Side-chain swaps in a minibinder against UPF0178 protein HFA01_03040

The target is UPF0178 protein HFA01_03040 from Bacillaceae.

Target sequence: MPNLNVHIYVDADSCPVQEEIIDVCAQYNLHPYFIATVNHYSREKAEAGWMFVDDGSQSVDMYILNQVGEGDVVITQDLSLAVLLTSKGVYVLTPRGKLVRENDADNIMNQKFIRQQTMKQRKKWKGPSAFTAQDREKFRSVFQKLLSEHEGF

Starting binder sequence: SNYSPEEQERINRQYRTAAYALLYIYVRTEDRLEEVRNAEEAAGGDPELEAEIEALIAILDALYAGLMELMEKGR

Predicted complex (target, then binder):
């Protein structure tokens, strides 16, 4: 069996694919580090080995930024954190199965320019579409492919 | 510039890294602006919240200008 030398960090506050992460990591004998603020503490999560950090709004982000090394994997919905992590040589995967690349910063900034032009308007915000079983399968597939192609192979 | 290709790429990467950190701050500032706008709407208008909205918009404008500059230098 391959013995991957990679750490997997999960921003648990933004993660609807926890089961999929555990299942895929088990295939590679990896332990995912689920990181949450103490506000989300439960005995079940603690017994499952979750890590809890101070309840500041950026505490999980700062913990992850301080822990990651080149080649590690982070799972998060936050694209701005993702681009910053990618610049540090980290592989970042969103729960919907997007592998974030450094040049995604250009796309984000273009969208911000458009929003900046409309910031004075009352915006009608429609949240993201509901998370589906197809999203889960896409995430599992992309994550498994990422790990199969990672340094240990 | 007079740097070797390797030195130039390192310098460009430093600019890009600074831009990405600034982009992170930009997004957090947008999140705060949305929170304050929602609070101001719920209050039916509030001069202190309106002033904060204006300040946050000004900060976002400045952050965006800095982002554009850093990204260009880091290409």
């Amino acid at each position: 069996m391959p013995n991957l030398n990679v750490h997997i960090y999960v921003d648990a506050d933004s993660c609807p694919v926890q089961e999929e992460i555990i299942d895929v990591c088990a295939q590679y004998n990896l332990h995912p580090y689920f990181i949450a603020t103490v506000n989300h503490y439960s005995r079940e999560k603690a017994e499952a080995g979750w890590m809890f950090v101070d309840d500041g709004s950026q505490s999980v982000d700062m913990y992850i930024l301080n822990q990651v090394g080149e080649g590690d994997v982070v799972i998060t919905q936050d694209l701005s954190l993702a681009v910053l992590l990618t610049s540090k040589g980290v592989y970042v995967l969103t729960p919907r199965g997007k592998l974030v690349r450094e040049n995604d910063a250009d796309n984000i900034m273009n969208q911000k320019f458009i929003r900046q032009q409309t910031m004075k308007q009352r915006k009608k915000w429609k949240g993201p579409s509901a998370f589906t079983a197809q999203d889960r399968e896409k995430f599992r597939s992309v994550f498994q492919k990422l790990l199969s192609e990672h340094e240990g192979f | 510039s007079n740097y070797s290709p390797e030195e130039q790429e390192r310098i460009n990467r430093q600019y890009r890294t600074a831009a990405y950190a600034l982009l992170y701050i930009y997004v957090r500032t947008e999140d705060r602006l949305e929170e304050v706008r929602n609070a101001e709407e719920a209050a039916g208008g509030d001069p202190e919240l309106e002033a904060e909205i204006e300040a946050l918009i000004a900060i976002l404008d400045a952050l965006y200008a800095g982002l554009m500059e850093l990204m260009e230098k880091g290409r």

Every structure and every effect on binding described here comes from computation, with no experiment behind it.

1. Q: Is binding predicted to be tighter, looser or the same with the binder swap Y20L? A: Far looser. On the binder's first helix, Y20 lies against target V83, L84, S87, E102 and A105 and hydrogen bonds to E102. The mutant has no reliable pose. Leucine is hydrophobic but lacks both ring and hydroxyl, so it probably fits this partly polar patch poorly.

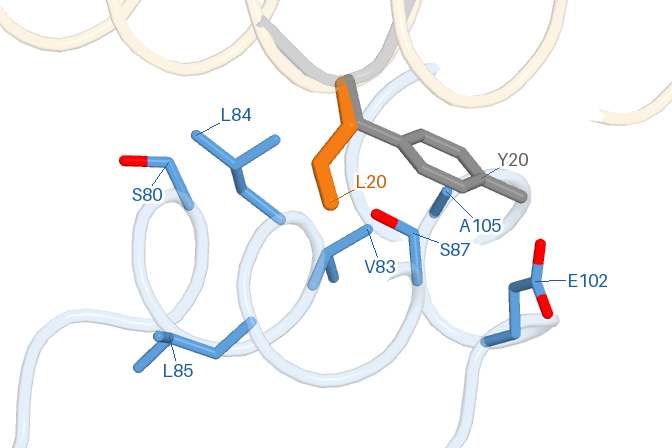
Y20L overlaid on the earlier pose, with the old side chain gray, the new one orange and target residues, including V83, L84 and E102, blue. Here and below, any dashes link polar atoms that lie close in one sampled model; the text follows the consensus of the predictions, so the two can differ.

2. Q: Is V27N worth pursuing for binding? A: No, it is predicted to bind worse. Binder V27, also on the first helix, rests against target S80, and the mutant cannot be placed with confidence. Asparagine's amide may be costly to bury where a small nonpolar group sat.

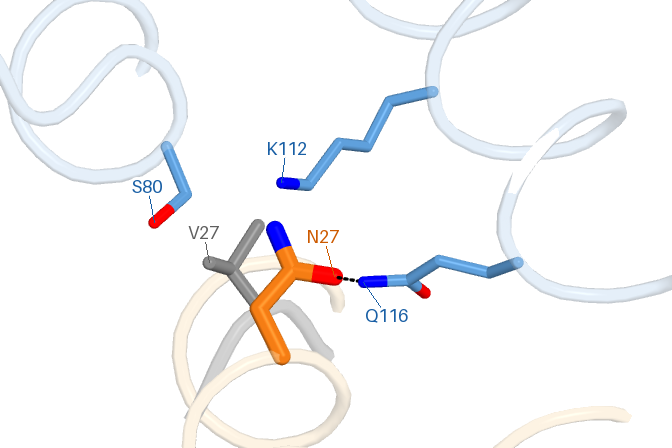
V27N beside target S80, K112 and Q116.

3. Q: What is the verdict on R16Y? A: Strongly detrimental, by prediction. Binder R16 reaches from the first helix to form a salt bridge with target E102. Tyrosine has no positive charge to offer that carboxylate, a likely reason for the loss, though the mutant's own pose is uncertain.

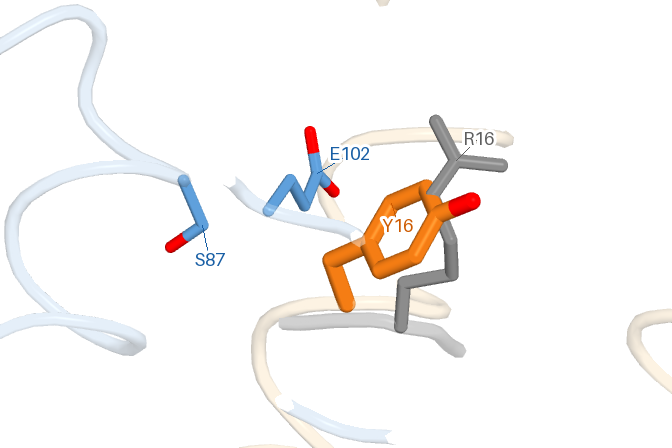
R16Y overlaid on the earlier pose, with target S87 and E102.

4. Q: What is the net effect on binding of M68Q? A: Essentially none is predicted. Binder M68, on the second helix, has no steady target contact, and glutamine only grazes target M109. Elsewhere, binder Y26 gains a hydrogen bond to target Q116 and binder Y64 meets M109, while binder R37 nears the like-charged target R122. These changes may offset one another, and the swap is not kept.

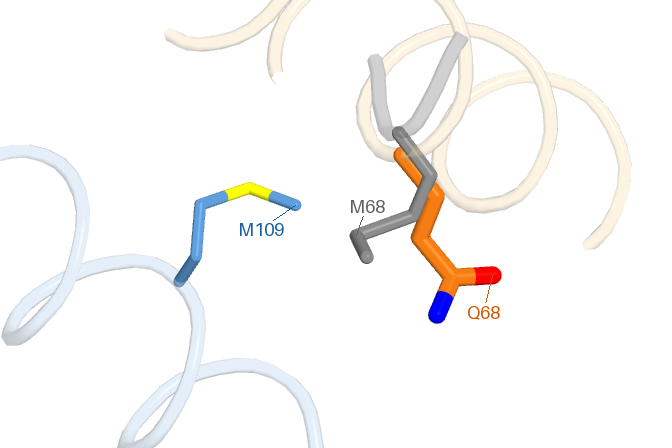
M68Q beside target M109.

5. Q: Does R28P make the binder less effective? A: No, it is predicted to be about equally effective. Binder R28 touches target Q58 and forms a salt bridge with target D78. Proline, which tends to distort helices, holds neither contact, and the pose shifts. Binder R16 loses its salt bridge and Y20 leaves target V83 and L84, but binder Y15 gains contacts with target L84 and K88, and binder A19 with L84, perhaps in compensation. R28 stays.

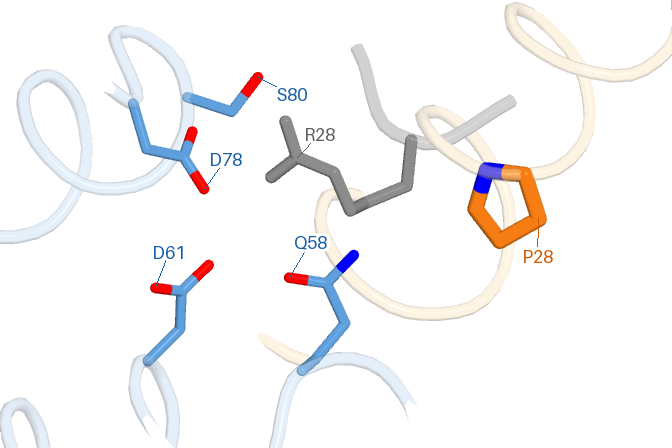
R28P with target Q58, D61, D78 and S80.

6. Q: Does Y64L reduce binding to the target? A: No, predicted binding holds. Binder Y64, on the second helix, leans on target F113 and Q116, and leucine reaches the same pair. An aliphatic side chain appears adequate here, but with no advantage it is not adopted.

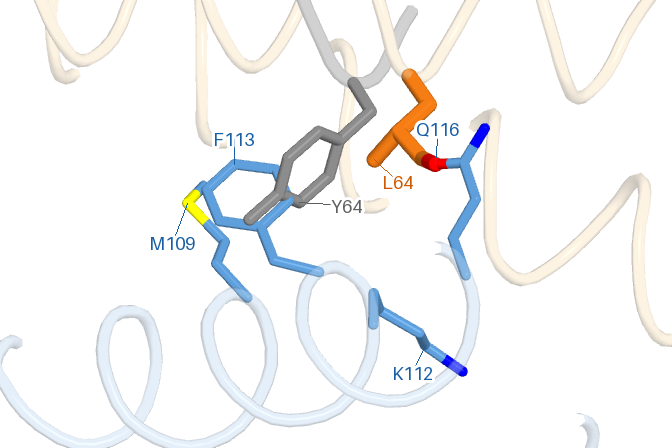
Y64L with target M109, K112, F113 and Q116.

7. Q: Does Y24F give tighter, looser or the same binding? A: Looser, as modelled. Binder Y24 sits on the first helix among target Q58, D61, S80 and L81, hydrogen bonding to that D61. Phenylalanine removes only the hydroxyl, which suggests that this bond matters, although there is no dependable pose to confirm it.

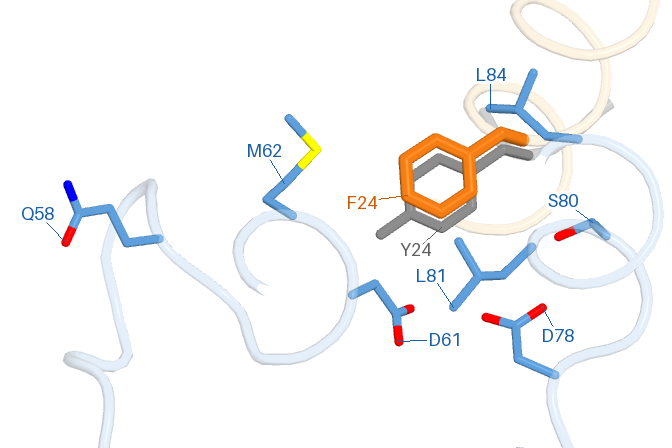
Y24F amid target residues including Q58, D61, S80 and L81.

8. Q: Is the Y20T mutant worth pursuing? A: No, its computed binding is worse, and its placement is unclear. Threonine has a hydroxyl but is probably too short to cover target V83, L84 and A105 while reaching E102. The contacts do not explain why it suffers less than leucine.

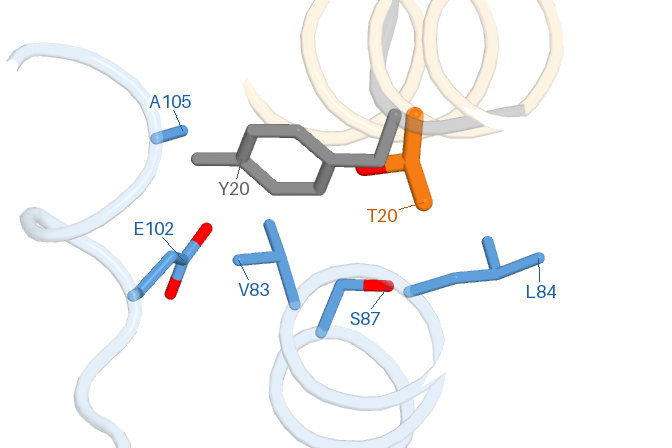
Y20T overlaid on the earlier pose, with target V83, L84, S87, E102 and A105.

9. Q: What is the verdict on Y24H? A: Detrimental to predicted binding. Histidine is aromatic and can form hydrogen bonds, yet no trustworthy pose emerges. Its shorter reach may keep it from matching tyrosine's bond to target D61.

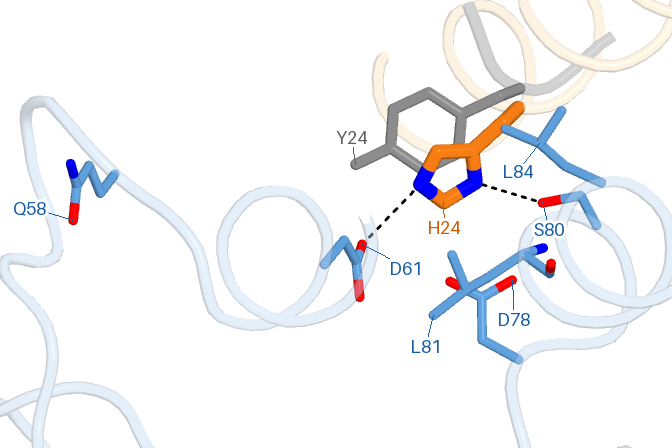
Y24H near target Q58, D61, D78 and L81.

10. Q: What is the net effect of making E41D in the best design so far? A: No appreciable change in predicted binding. Binder E41, late in the first helix, forms a salt bridge with target R122, and the shorter aspartate does too. This pairing seems to tolerate either length, and E41 is retained.

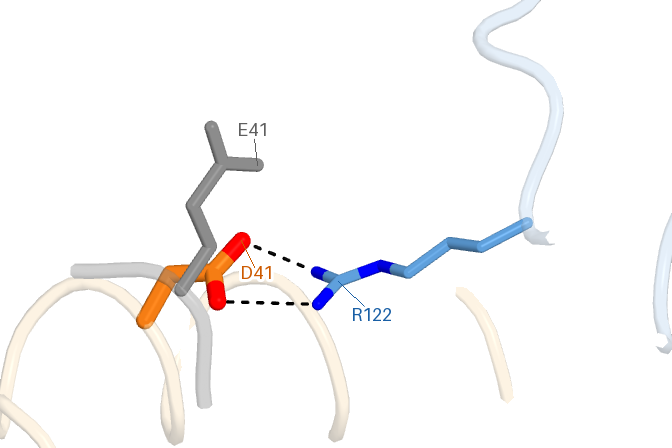
E41D beside target R122.

11. Q: Does M71V make the binder less effective? A: Yes, it is expected to bind less well. Binder M71, on the second helix, only brushes target A105, D106 and M109, and the mutant's pose is unresolved. Such light contacts hardly explain the loss, though valine's shorter reach and lower helix preference could contribute.

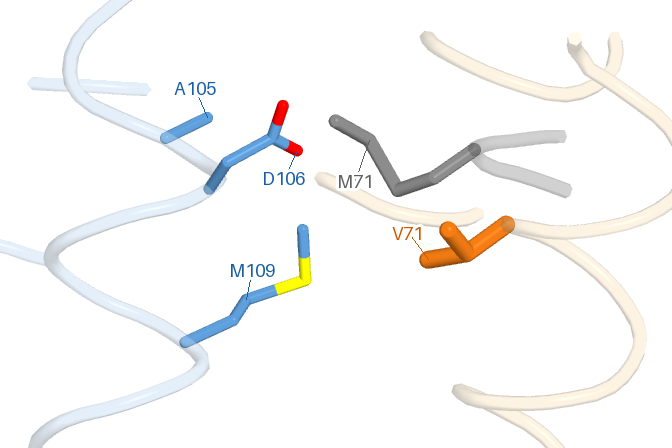
M71V with target A105, D106 and M109.

12. Q: Does Y64I reduce binding? A: No, modelled binding stays about level. Isoleucine meets target M109 instead of F113 and Q116, and the binder shifts. Its Y24, V27 and R28 gain contacts with target L84, K112 and D61, respectively. Meanwhile binder Y20 loses its hydrogen bond, and binder L23 and Y26 part from target I108 and K112. The trade appears even, and the swap is set aside.

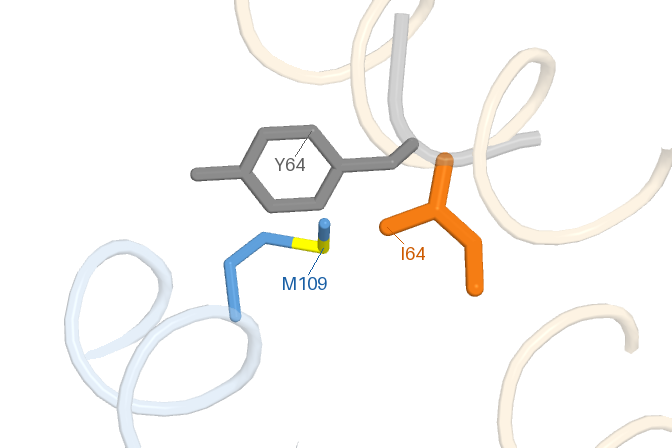
Y64I beside target M109, with the old binder overlaid on the new pose.

13. Q: Is binding tighter, looser or the same with Y24E? A: The prediction is looser, with no well-defined pose. Glutamate removes the ring and would bring a negative charge near target D61 and D78. Since neutral phenylalanine and histidine also lose ground, the common cause is probably the loss of tyrosine's combined ring and hydroxyl.

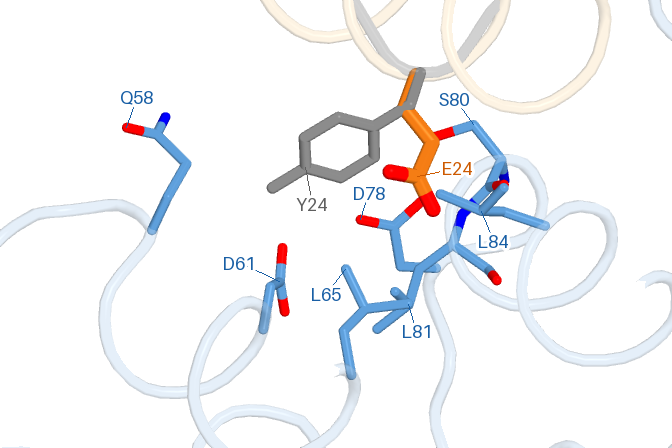
Y24E overlaid on the earlier pose, near target Q58, D61, D78 and L81.

14. Q: Is L23I worth pursuing for binding? A: No, it is predicted to bind far worse. Binder L23, on the first helix, nestles against target I108, and the mutant finds no convincing placement. Isoleucine is the same size but branches next to the backbone, so the site may be very sensitive to shape.

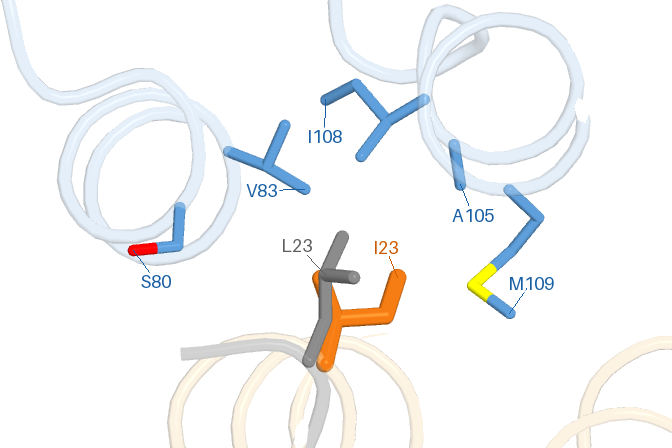
L23I with target S80, V83, A105, I108 and M109.

15. Q: What is the verdict on L33F? A: Neutral for predicted binding. Binder L33, on the first helix, just reaches target M119, whereas phenylalanine settles against it, and binder E30 gains a salt bridge to target R115. The added contacts bring no clear benefit, so the starting sequence remains the best design so far.

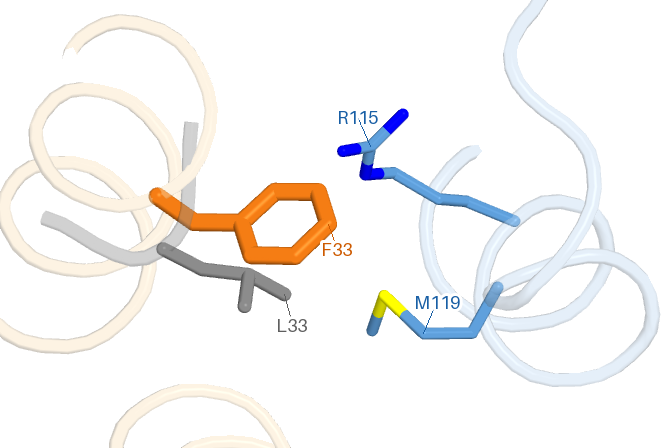
L33F with target R115 and M119.

16. Q: What is the net effect on binding of L67M? A: A predicted gain. Binder L67, on the second helix, presses against target M109, while methionine touches it only lightly. Elsewhere, binder T17 gains a hydrogen bond to target S87, and binder Y20 now meets M109. The flexible methionine may help indirectly by letting the first helix seat better. L67M is carried forward.

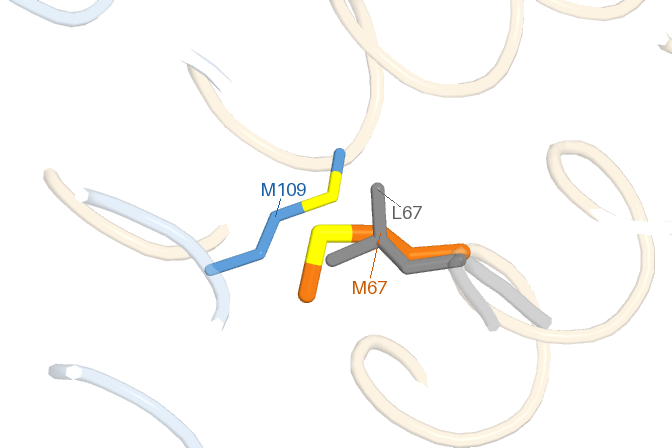
L67M beside target M109.

17. Q: Does E30N make this L67M binder less effective? A: No, computed binding is about equal. Binder E30, on the first helix, lies against target K112 and forms salt bridges with K112 and R115. Asparagine merely skims K112 and Q116. Binder R37 and D61 lose hydrogen bonds to the target, while binder R28 gains a salt bridge to the target's D61. The charge at position 30 seems dispensable, but the swap is not kept.

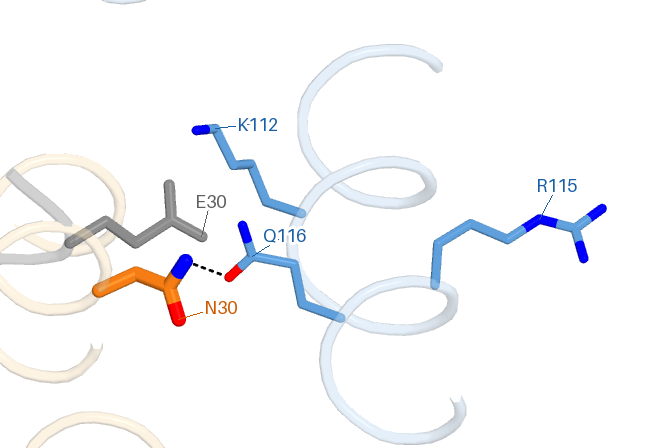
E30N with target K112, R115 and Q116.

18. Q: Does Y64W reduce binding to the target? A: No, it increases predicted binding. Tryptophan keeps tyrosine's contacts with target F113 and Q116 and adds M109 and K112. Its broad ring system plausibly covers more of this target helix than tyrosine, leucine or isoleucine can. Y64W joins L67M in the best design so far.

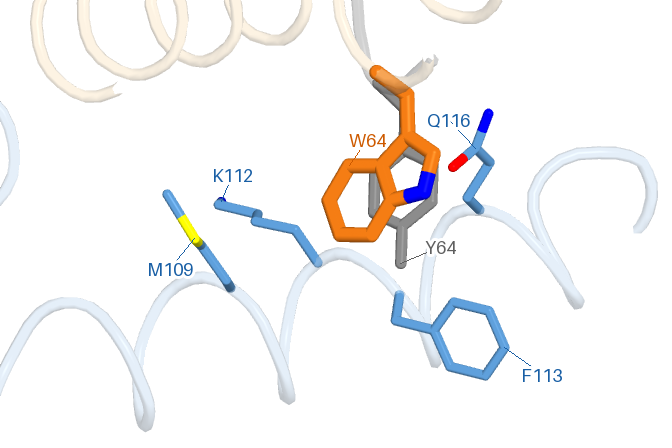
Y64W with target M109, K112, F113 and Q116.

19. Q: Does E30L give tighter, looser or the same binding? A: Far tighter, by prediction. Leucine gives up glutamate's salt bridge to target K112 but lies against K112, R115, Q116 and M119. Their long side chains offer nonpolar carbon surface even where the tips are charged, which probably suits leucine better than glutamate or asparagine. Binder T17, L23 and V27 also gain packing against target S87, S80 and K112, respectively, while some contacts lapse, including that of L23 with target I108. The swap is kept.

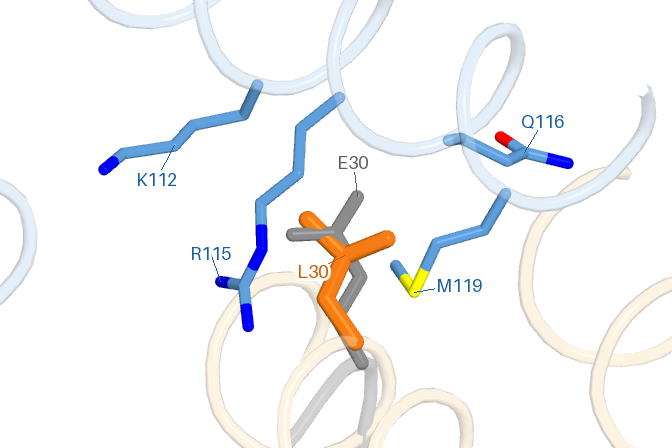
E30L with target K112, R115, Q116 and M119.

The best design overall is E30L/Y64W/L67M, which has a confidently modelled interface and is predicted to bind far better than the start.

Final sequence: SNYSPEEQERINRQYRTAAYALLYIYVRTLDRLEEVRNAEEAAGGDPELEAEIEALIAILDALWAGMMELMEKGR

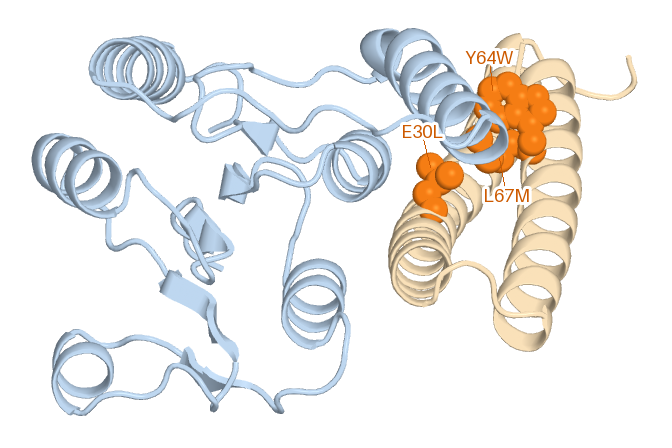
The whole final complex, with the target pale blue, the binder pale orange and the E30L/Y64W/L67M side chains as orange spheres.

The predictions favor a binder whose first helix presents two tyrosines: Y20 over target V83, L84 and A105 with a hydrogen bond to E102, and Y24 beside target L81 with a hydrogen bond to target D61. Around them, they favor a positive R16 opposite target E102, leucine at 23 and a small nonpolar V27. At binder position 30, leucine against the target's stretch from K112 to M119 does better than a salt bridge. On the second helix, they favor a large aromatic W64 and flexible methionines at 67 and 71, all gathered around target M109.

The swaps tried at binder positions 28, 33, 41 and 68 make little predicted difference. The changes to avoid, on these predictions, are replacing either of the two tyrosines, removing the charge at 16, making 27 polar, and placing a side chain that branches next to the backbone at 23 or 71.